Q: The target is a PAS domain-containing protein from the Patescibacteria group (perhaps one domain of it). Its site sets a greasy patch beside an acidic rim and an exposed strand edge. How does a 66-residue minibinder meet all three?
Target sequence: MAEDTHHEHLIKELTQLLEPVLTGSPQAVYLYLDDTHKACNQKFADLIGYTSPEEWVANENPIDDVDEEDQERTVKAYMNASTNLKASEEKINLVKKDGEKISVEVIFVPLSYRNEIFVLHFIERR
Starting design: LKNRVRINPGDKGGVPTDEIVEDGKEFFKDPDVSENAKRPVAFVFAVMFPDNPDEELKELIREALQ

This is the structural model for those sequences.
Amino acid sequence: MAEDTHHEHLIKELTQLLEPVLTGSPQAVYLYLDDTHKACNQKFADLIGYTSPEEWVANENPIDDVDEEDQERTVKAYMNASTNLKASEEKINLVKKDGEKISVEVIFVPLSYRNEIFVLHFIERR
Amino acid sequence: LKNRVRINPGDKGGVPTDEIVEDGKEFFKDPDVSENAKRPVAFVFAVMFPDNPDEELKELIREALQ
């Protein structure tokens, strides 16, 4: 409870600080701390077939947005970013809300904020 | 992408620490880091550290954003 409330404040604060990135990027972008504390721009919601960022944020199993064959590689890239603070690039398939698979390139960018590691994901369709 | 990138917005001061500057320079200078990866990282640096005094890092960011 208290830790979730703290993480809720952190994601909200960091999203506000990153507003120029979220709104100004030509790419789909999402920010991730954990499955229940995340944010994205409208371009990302559109890319994977959600109506709004809020609808995507409500999905507590975002790994399901990644094609099953690419899930392990995606988790490894996330872990490398969050643990080793290394940016990386992966070519994977995502699964839209309607089940359509799309090919994308994802750039993982770690951020340290208030002793937590967040990962920004910049996504472009291939 | 091999090099570490350290980004800490902190208290919104807009000035990166020496560690952030040093890691950023190594990242942007690394020939094994793709231009596709450098561009979004440069965008984040530009947004988070608008008061960065380091001229070399400024130039690397500008080049990556082109």

A: By dividing the work. The target's greasy patch runs from Leu14, Leu17, Leu18 and Val21 in its helices to Ile107, Val109, Leu111 and Phe122 in its strands, and the binder's helix 2 covers much of it with Val41, Phe43, Val44, Val47 and Met48. The binder's first loop follows the target's edge, where the backbones of Val5 and Ile7 hydrogen-bond with target Leu85 and Ser112. Charge matters at the rim: target Glu89, Glu105 and Glu124 are acidic, while target Arg114 pairs with binder Asp11. All of this, structures and effects alike, comes from a prediction model's calculations, not from measurement, and real binding may differ.

Q: The first trial makes I7F and F43E. Binder Ile7, in the loop, sits on target Leu111; binder Phe43, in helix 2, covers target Val21, Gly24 and Ser25. What happens?

A: The pair is predicted to bind about as well as the start, which remains the working design. Phe7 keeps its backbone hydrogen bond with target Ser112 and reaches Val109 as well as Leu111. Glu43 gives up Val21 but hydrogen-bonds to Ser25. Probably a polar contact replaces a greasy one at little net cost.

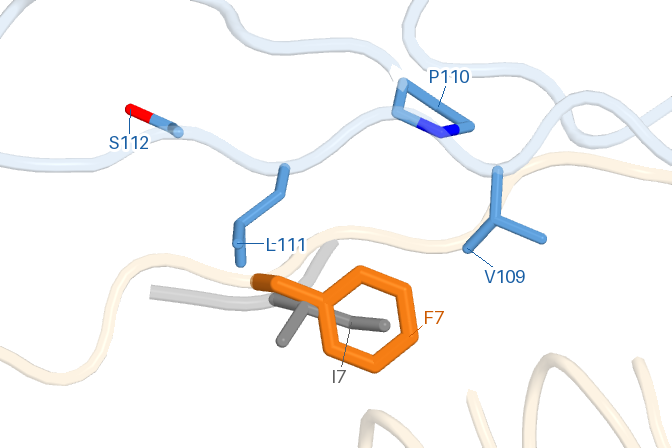
Close-up of I7F near target Val109, Pro110, Leu111 and Ser112, with the old side chain gray, the new one orange and the target's residues blue. Each close-up shows one of several predicted models, with close polar atoms joined by dashes; the text goes by what most predictions agree on, which may be fewer bonds.

Q: Now L1I and K2M, at the tip of the loop. Leu1 lies against target Ala87, Ser88 and Glu89, and Lys2 only grazes target Lys86.

A: This trial ranks worse, so neither substitution is kept. Ile1 loses any lasting hold on the target, while Met2 settles against Lys86. The lost greasy contact at position 1 is a likely cause, though the two changes are not separated.

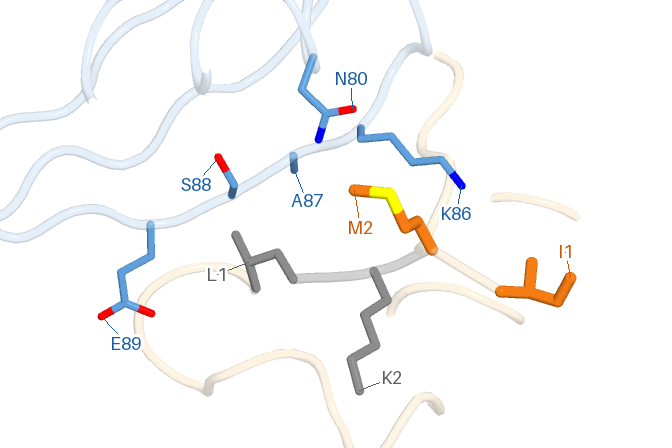
Close-up of L1I and K2M near target Asn80, Lys86, Ala87, Ser88 and Glu89.

Q: What about V5A with N36Y? Val5 touches target Ala87 and Pro110 besides its backbone bond with Leu85, and Asn36, in helix 2, hydrogen-bonds to target Glu105.

A: Binding is predicted to weaken greatly, and the working design stands. Ala5 loses all of Val5's contacts, backbone bond included. Tyr36 exchanges Glu105 for Ile107, and binder Asn8 and Pro9 come away from target Ser112 and Tyr113. Alanine may simply be too small to fill Val5's place, but Tyr36 could share the blame.

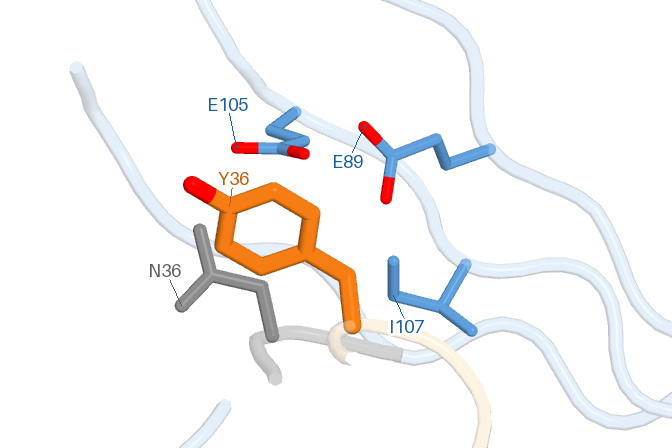
Close-up of N36Y near target Glu89, Glu105 and Ile107.

Q: Next come N3L and N8Q, both in the loop. Asn3 skims target Lys86 and Ala87; Asn8 rests on target Ser112.

A: The calculation disfavors the pair, which is dropped. Leu3 gains Ala87 and Gln8 stays on Ser112, yet support is lost nearby: Val5 leaves target Pro110, Phe27 leaves Ala87, and Asp11 loses its salt bridge with Arg114. Perhaps the larger side chains disturb the loop, but which one matters is unknown.

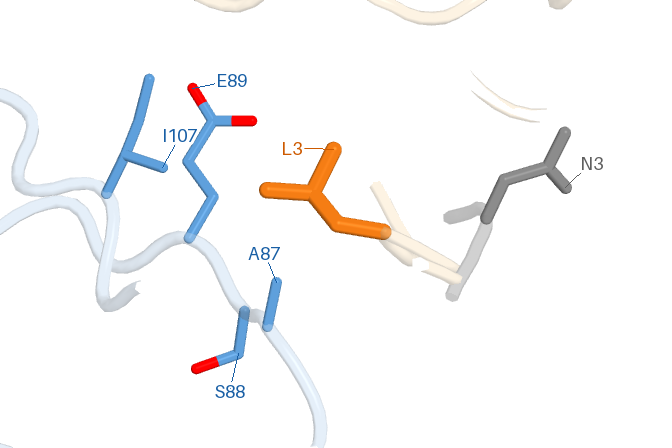
Close-up of N3L, with the old binder laid onto the new pose, near target Ala87, Ser88, Glu89 and Ile107.

Q: And V44L with M48L, both in helix 2? Val44 sits on target Phe122, Met48 on target Leu17 and Leu18.

A: There is essentially no change in predicted binding, so the working design keeps Val44 and Met48. Leu44 spreads over target Val21, Val109, Leu120 and Phe122, and Leu48 keeps both leucines. Exchanging one greasy side chain for another probably preserves the character of this surface.

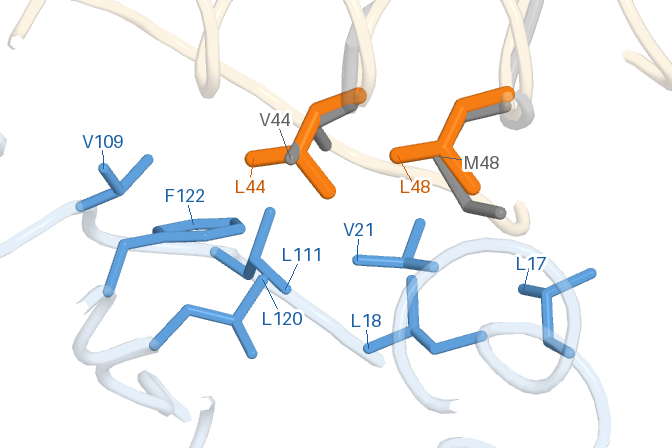
Close-up of V44L and M48L near target Leu17, Leu18, Val21, Val109, Leu111, Leu120 and Phe122.

Q: The next trial puts G10A and K12F into the loop. Gly10 brushes target Tyr113, and Lys12 has no lasting contact.

A: This one ranks much worse and is set aside. Ala10 rests on Tyr113, Phe12 finds Leu18, and binder Pro9 gains Leu14. In exchange, Asn8 loses Ser112, Asp11 loses Arg114 and Met48 loses Leu18. The new greasy contacts may come at the expense of the loop's polar ones, with the two substitutions' shares unresolved.

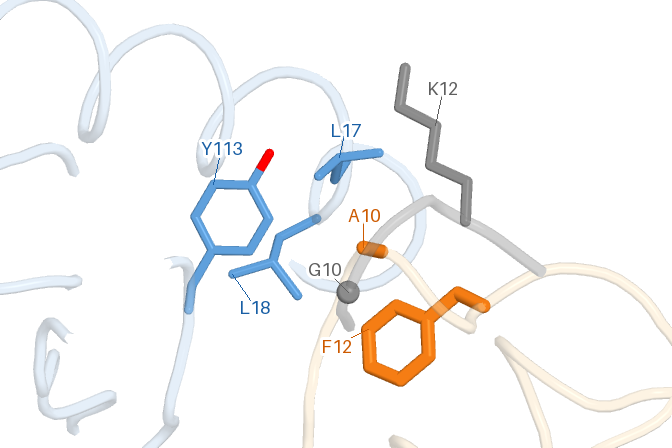
Close-up of G10A and K12F near target Leu17, Leu18 and Tyr113.

Q: Suppose position 12 becomes tryptophan instead, K12W, together with F43N. Phe43 still covers target Val21, Gly24 and Ser25.

A: The pair is predicted to bind worse and goes no further. Trp12 touches target Leu14, Leu17 and Tyr113, whereas Asn43 only skims Val21. Asparagine here offers neither phenylalanine's greasy surface nor the hydrogen bond that glutamate makes to Ser25, which may explain part of the loss. Trp12 may contribute too.

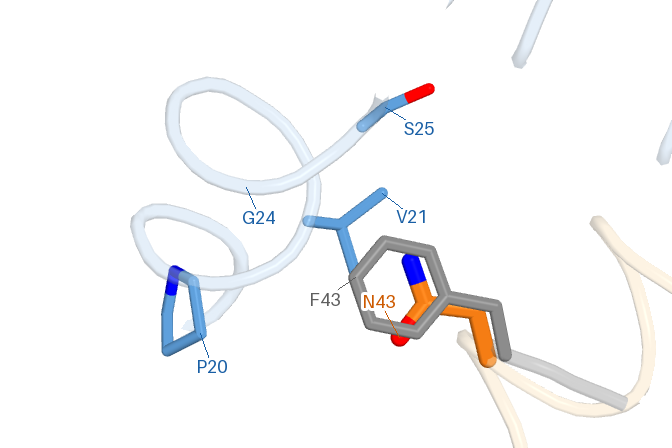
Close-up of F43N near target Pro20, Val21, Gly24 and Ser25.

Q: Back to the loop with N3E and N8F, where Asn3 skims target Lys86 and Ala87 and Asn8 meets Ser112.

A: Predicted binding is diminished, and both asparagines stay. Glu3 makes no lasting contact. Phe8 moves from Ser112 to Leu85, while Val5 loses target Pro110 and Asp11 loses Arg114. A large greasy ring is probably a poor match for the polar spot at Ser112, though Glu3 is not cleared.

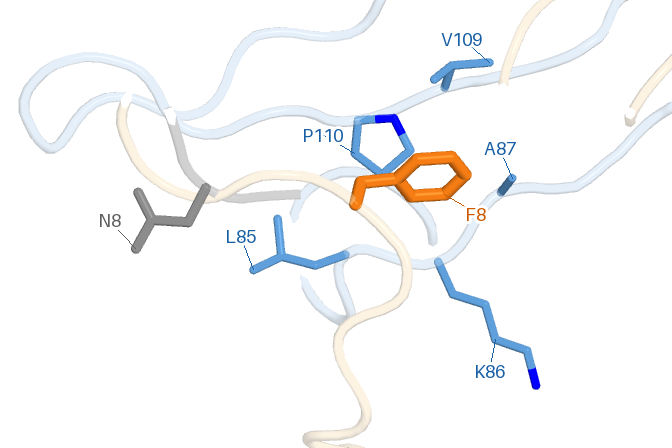
Close-up of N8F, with the old binder laid onto the new pose, near target Leu85, Lys86, Ala87, Val109 and Pro110.

Q: Then F27W and N36R. Phe27, in helix 1, covers target Ala87; Asn36 hydrogen-bonds to target Glu105.

A: The calculation strongly disfavors this trial, and the working design is unchanged. Yet Arg36 forms salt bridges with target Glu105 and Glu124, and Trp27 still covers Ala87. The one recorded loss is Val5's contact with Pro110. Opposite charges should attract, so the contacts do not really explain so large a drop.

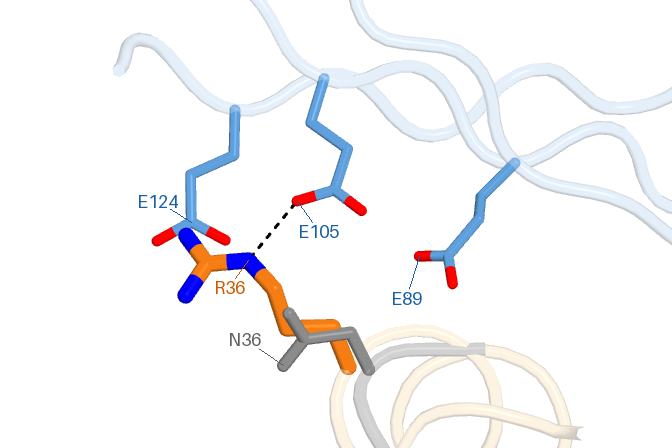
Close-up of N36R near target Glu89, Glu105 and Glu124.

Q: Does A37K with I61V fare differently? Ala37, in helix 2, sits on target Ile107, while Ile61, in helix 3, has no lasting contact.

A: It ranks about level with the working design, which is left as it is. Lys37 stretches across target Ala87, Ser88, Glu89 and Ile107, and Val61 remains out of contact. A positive charge near Glu89 looks favorable, but the contacts do not show why it brings no gain.

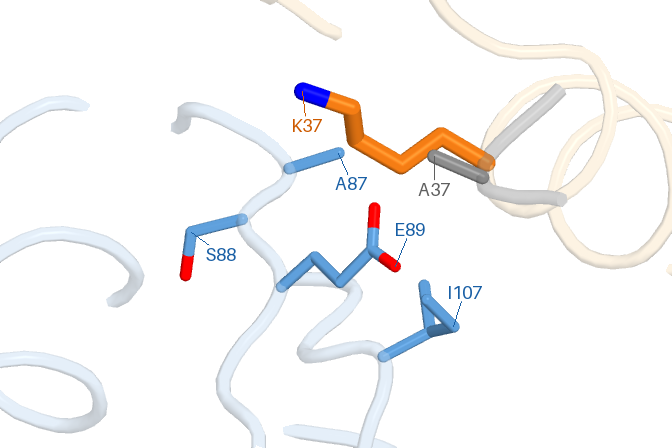
Close-up of A37K near target Ala87, Ser88, Glu89 and Ile107.

Q: Now V5F and I7Q, at the two loop residues whose backbones bond with target Leu85 and Ser112. Val5 also touches Ala87 and Pro110, and Ile7 touches Leu111.

A: Binding is predicted to be much weaker, so Val5 and Ile7 remain. The model gives no reliable placement for the variant, so its new contacts cannot be read. Polar glutamine is a doubtful partner for target Leu111, and Phe5 may be too bulky, but the trial cannot tell these apart.

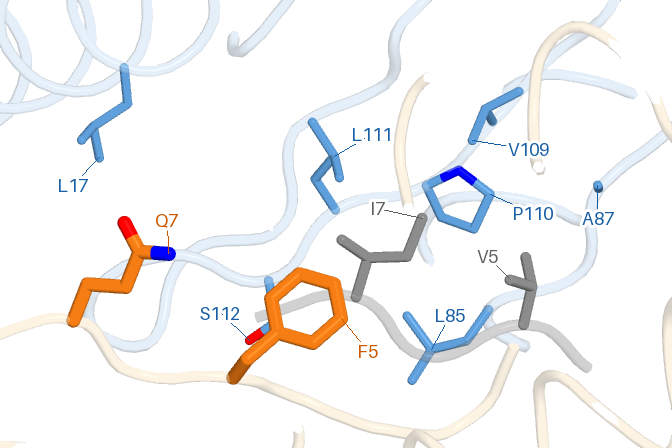
Close-up of V5F and I7Q, with the variant laid onto the earlier design's pose, near target Leu17, Leu85, Ala87, Val109, Pro110, Leu111 and Ser112.

Q: Positions 3 and 8 change again, this time as N3G and N8D. Asn3 still skims target Lys86 and Ala87, and Asn8 still rests on Ser112.

A: The pair is predicted to strengthen binding greatly, and both substitutions enter the working design. The backbone of Gly3 now hydrogen-bonds with target Ala87, and Asp8 stays on Ser112. Glycine, with no side chain to place, may let the loop sit closer. How much of the gain belongs to Asp8 is not known.

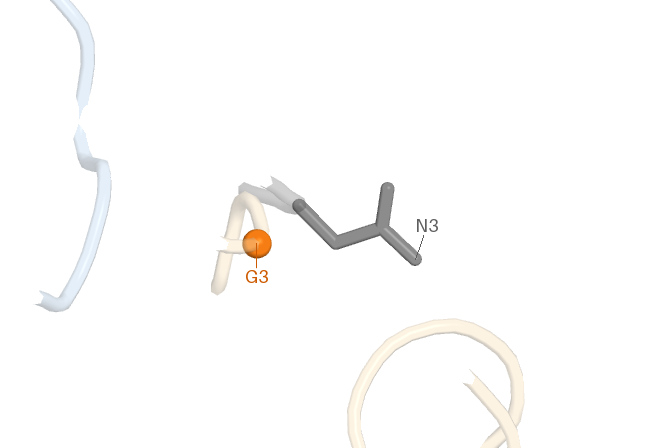
Close-up of N3G, where no target residue is close enough to be drawn.

Q: With Gly3 and Asp8 in place, the next trial makes A37I and P40F in helix 2. Ala37 now just grazes target Ile107, and Pro40 sits on Ile107 and Phe122.

A: This trial ranks better, so Ile37 and Phe40 join the working design. Ile37 lies on target Ala87, Ser88 and Glu89, and Phe40 adds Gln27 to its earlier contacts. Binder Leu1 gains Asn84, and Phe43 gains Phe122 while leaving Gly24. Asn36 loses its hydrogen bond to Glu105. More greasy surface, including an aromatic ring beside Phe122, probably outweighs that loss; the pair shares the credit.

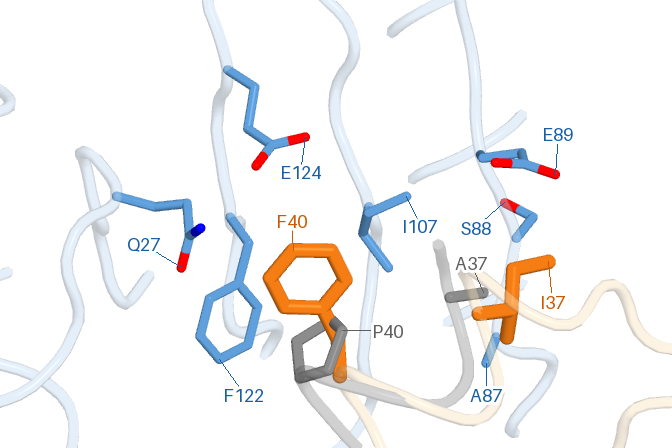
Close-up of A37I and P40F near target Gln27, Ala87, Ser88, Glu89, Ile107, Phe122 and Glu124.

Q: How does that design respond to I37E and F43L? Ile37 covers target Ala87, Ser88 and Glu89; Phe43 covers Val21, Ser25 and Phe122.

A: Its predicted binding hardly moves, and Ile37 and Phe43 are retained. Glu37 touches Ser88 but places a like charge near target Glu89. Leu43 keeps Val21 and Phe122. Binder Asn36 gains Ile107, and Arg39 forms a salt bridge with Glu124, which may offset the repulsion at Glu89.

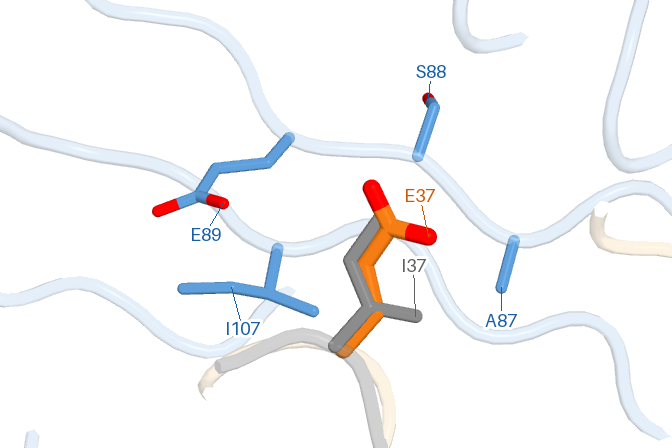
Close-up of I37E near target Ala87, Ser88, Glu89 and Ile107.

Q: Try K2L and D8N in the loop. Lys2 only grazes target Lys86, and Asp8 sits on Ser112.

A: The variant is predicted to bind worse, so Lys2 and Asp8 stay. Leu2 still merely grazes Lys86, and Asn8 still meets Ser112. Elsewhere, Leu1 loses Asn84, Pro9 loses Leu17 and Asp11 loses Arg114, while Val44 gains Leu120. Asparagine is close to aspartate in size but uncharged, so the missing negative charge may matter, though Leu2 clouds the reading.

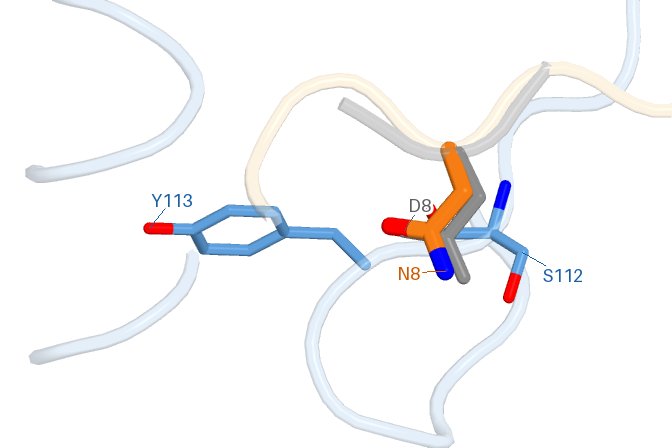
Close-up of D8N near target Ser112 and Tyr113.

Q: And R4W with V5W? Arg4 rests on target Leu85; Val5 touches Pro110 and makes its backbone bond with Leu85.

A: Predicted binding falls sharply, and the working design holds. Trp4 only brushes Leu85. Trp5 keeps Pro110, but its backbone now bonds with Ser112 instead of Leu85. Gly3 loses its backbone bond with Ala87, Leu1 loses Asn84 and Asp8 loses Ser112, although Ile7 gains Tyr113 and Arg39 pairs with Glu124. Two bulky rings probably push the loop out of place.

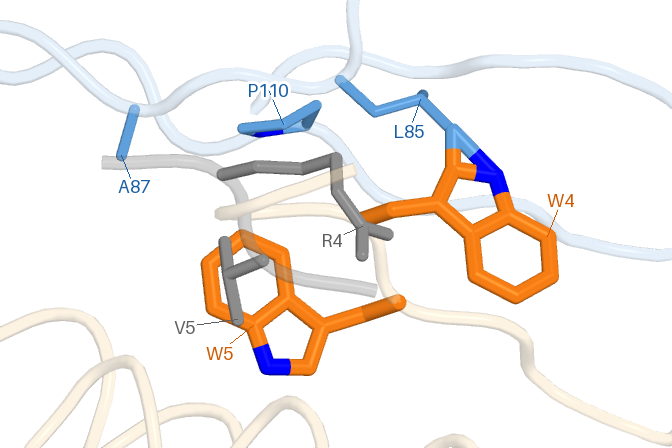
Close-up of R4W and V5W, with the old binder laid onto the new pose, near target Leu85, Ala87 and Pro110.

Q: Which design is the overall best, and how does it compare with the start?

A: It is the one carrying N3G, N8D, A37I and P40F, and it is predicted to bind much better than the starting design.
Best design: LKGRVRIDPGDKGGVPTDEIVEDGKEFFKDPDVSENIKRFVAFVFAVMFPDNPDEELKELIREALQ

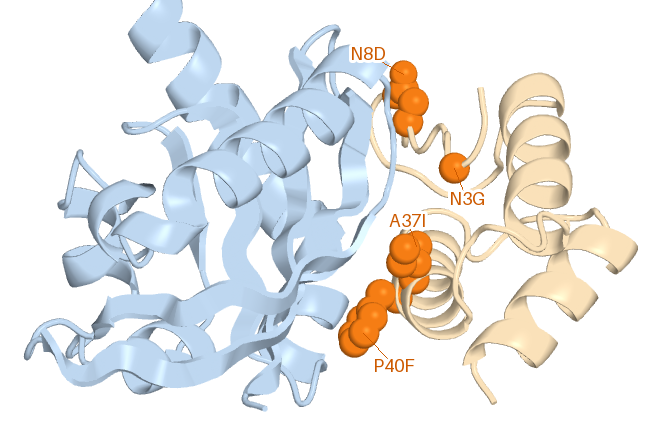
The whole complex, with the target pale blue, the binder pale orange and the side chains that differ from the start shown as orange spheres.

Q: What, then, does this target want from a binder?

A: The predictions favor a slim, well-seated loop beside a greasy helix. In the loop, valine suits position 5: alanine, phenylalanine and tryptophan all come with large losses, though always alongside another change. Position 7 accepts isoleucine or phenylalanine against target Leu111, while glutamine appears only in a trial that fails badly. Glycine at 3 and aspartate at 8 do best together; leucine or glutamate at 3, and glutamine or phenylalanine at 8, appear only in weaker variants. Asp11 is worth protecting for its pairing with target Arg114, which is lost in several of the weaker variants.

In helix 2, positions 40, 41, 44, 47 and 48 call for greasy side chains facing target residues such as Leu17, Val21, Val109 and Phe122. Phenylalanine at 40 is favored as part of a pair, and leucine is tolerated at 44 and 48. Position 43 accepts phenylalanine, leucine or even glutamate, but asparagine is doubtful. Position 37 is forgiving: isoleucine belongs to the best design, yet lysine and glutamate each cost little in their trials. Asparagine at 36 looks worth keeping, since tyrosine and arginine both accompany large losses.

The main thing to avoid is bulk added to the loop for the sake of extra contact. Aromatic residues at 4, 5, 8 and 12 all occur in weaker variants, even where they reach new target residues. Because most substitutions were tried in pairs, these are leanings rather than rules.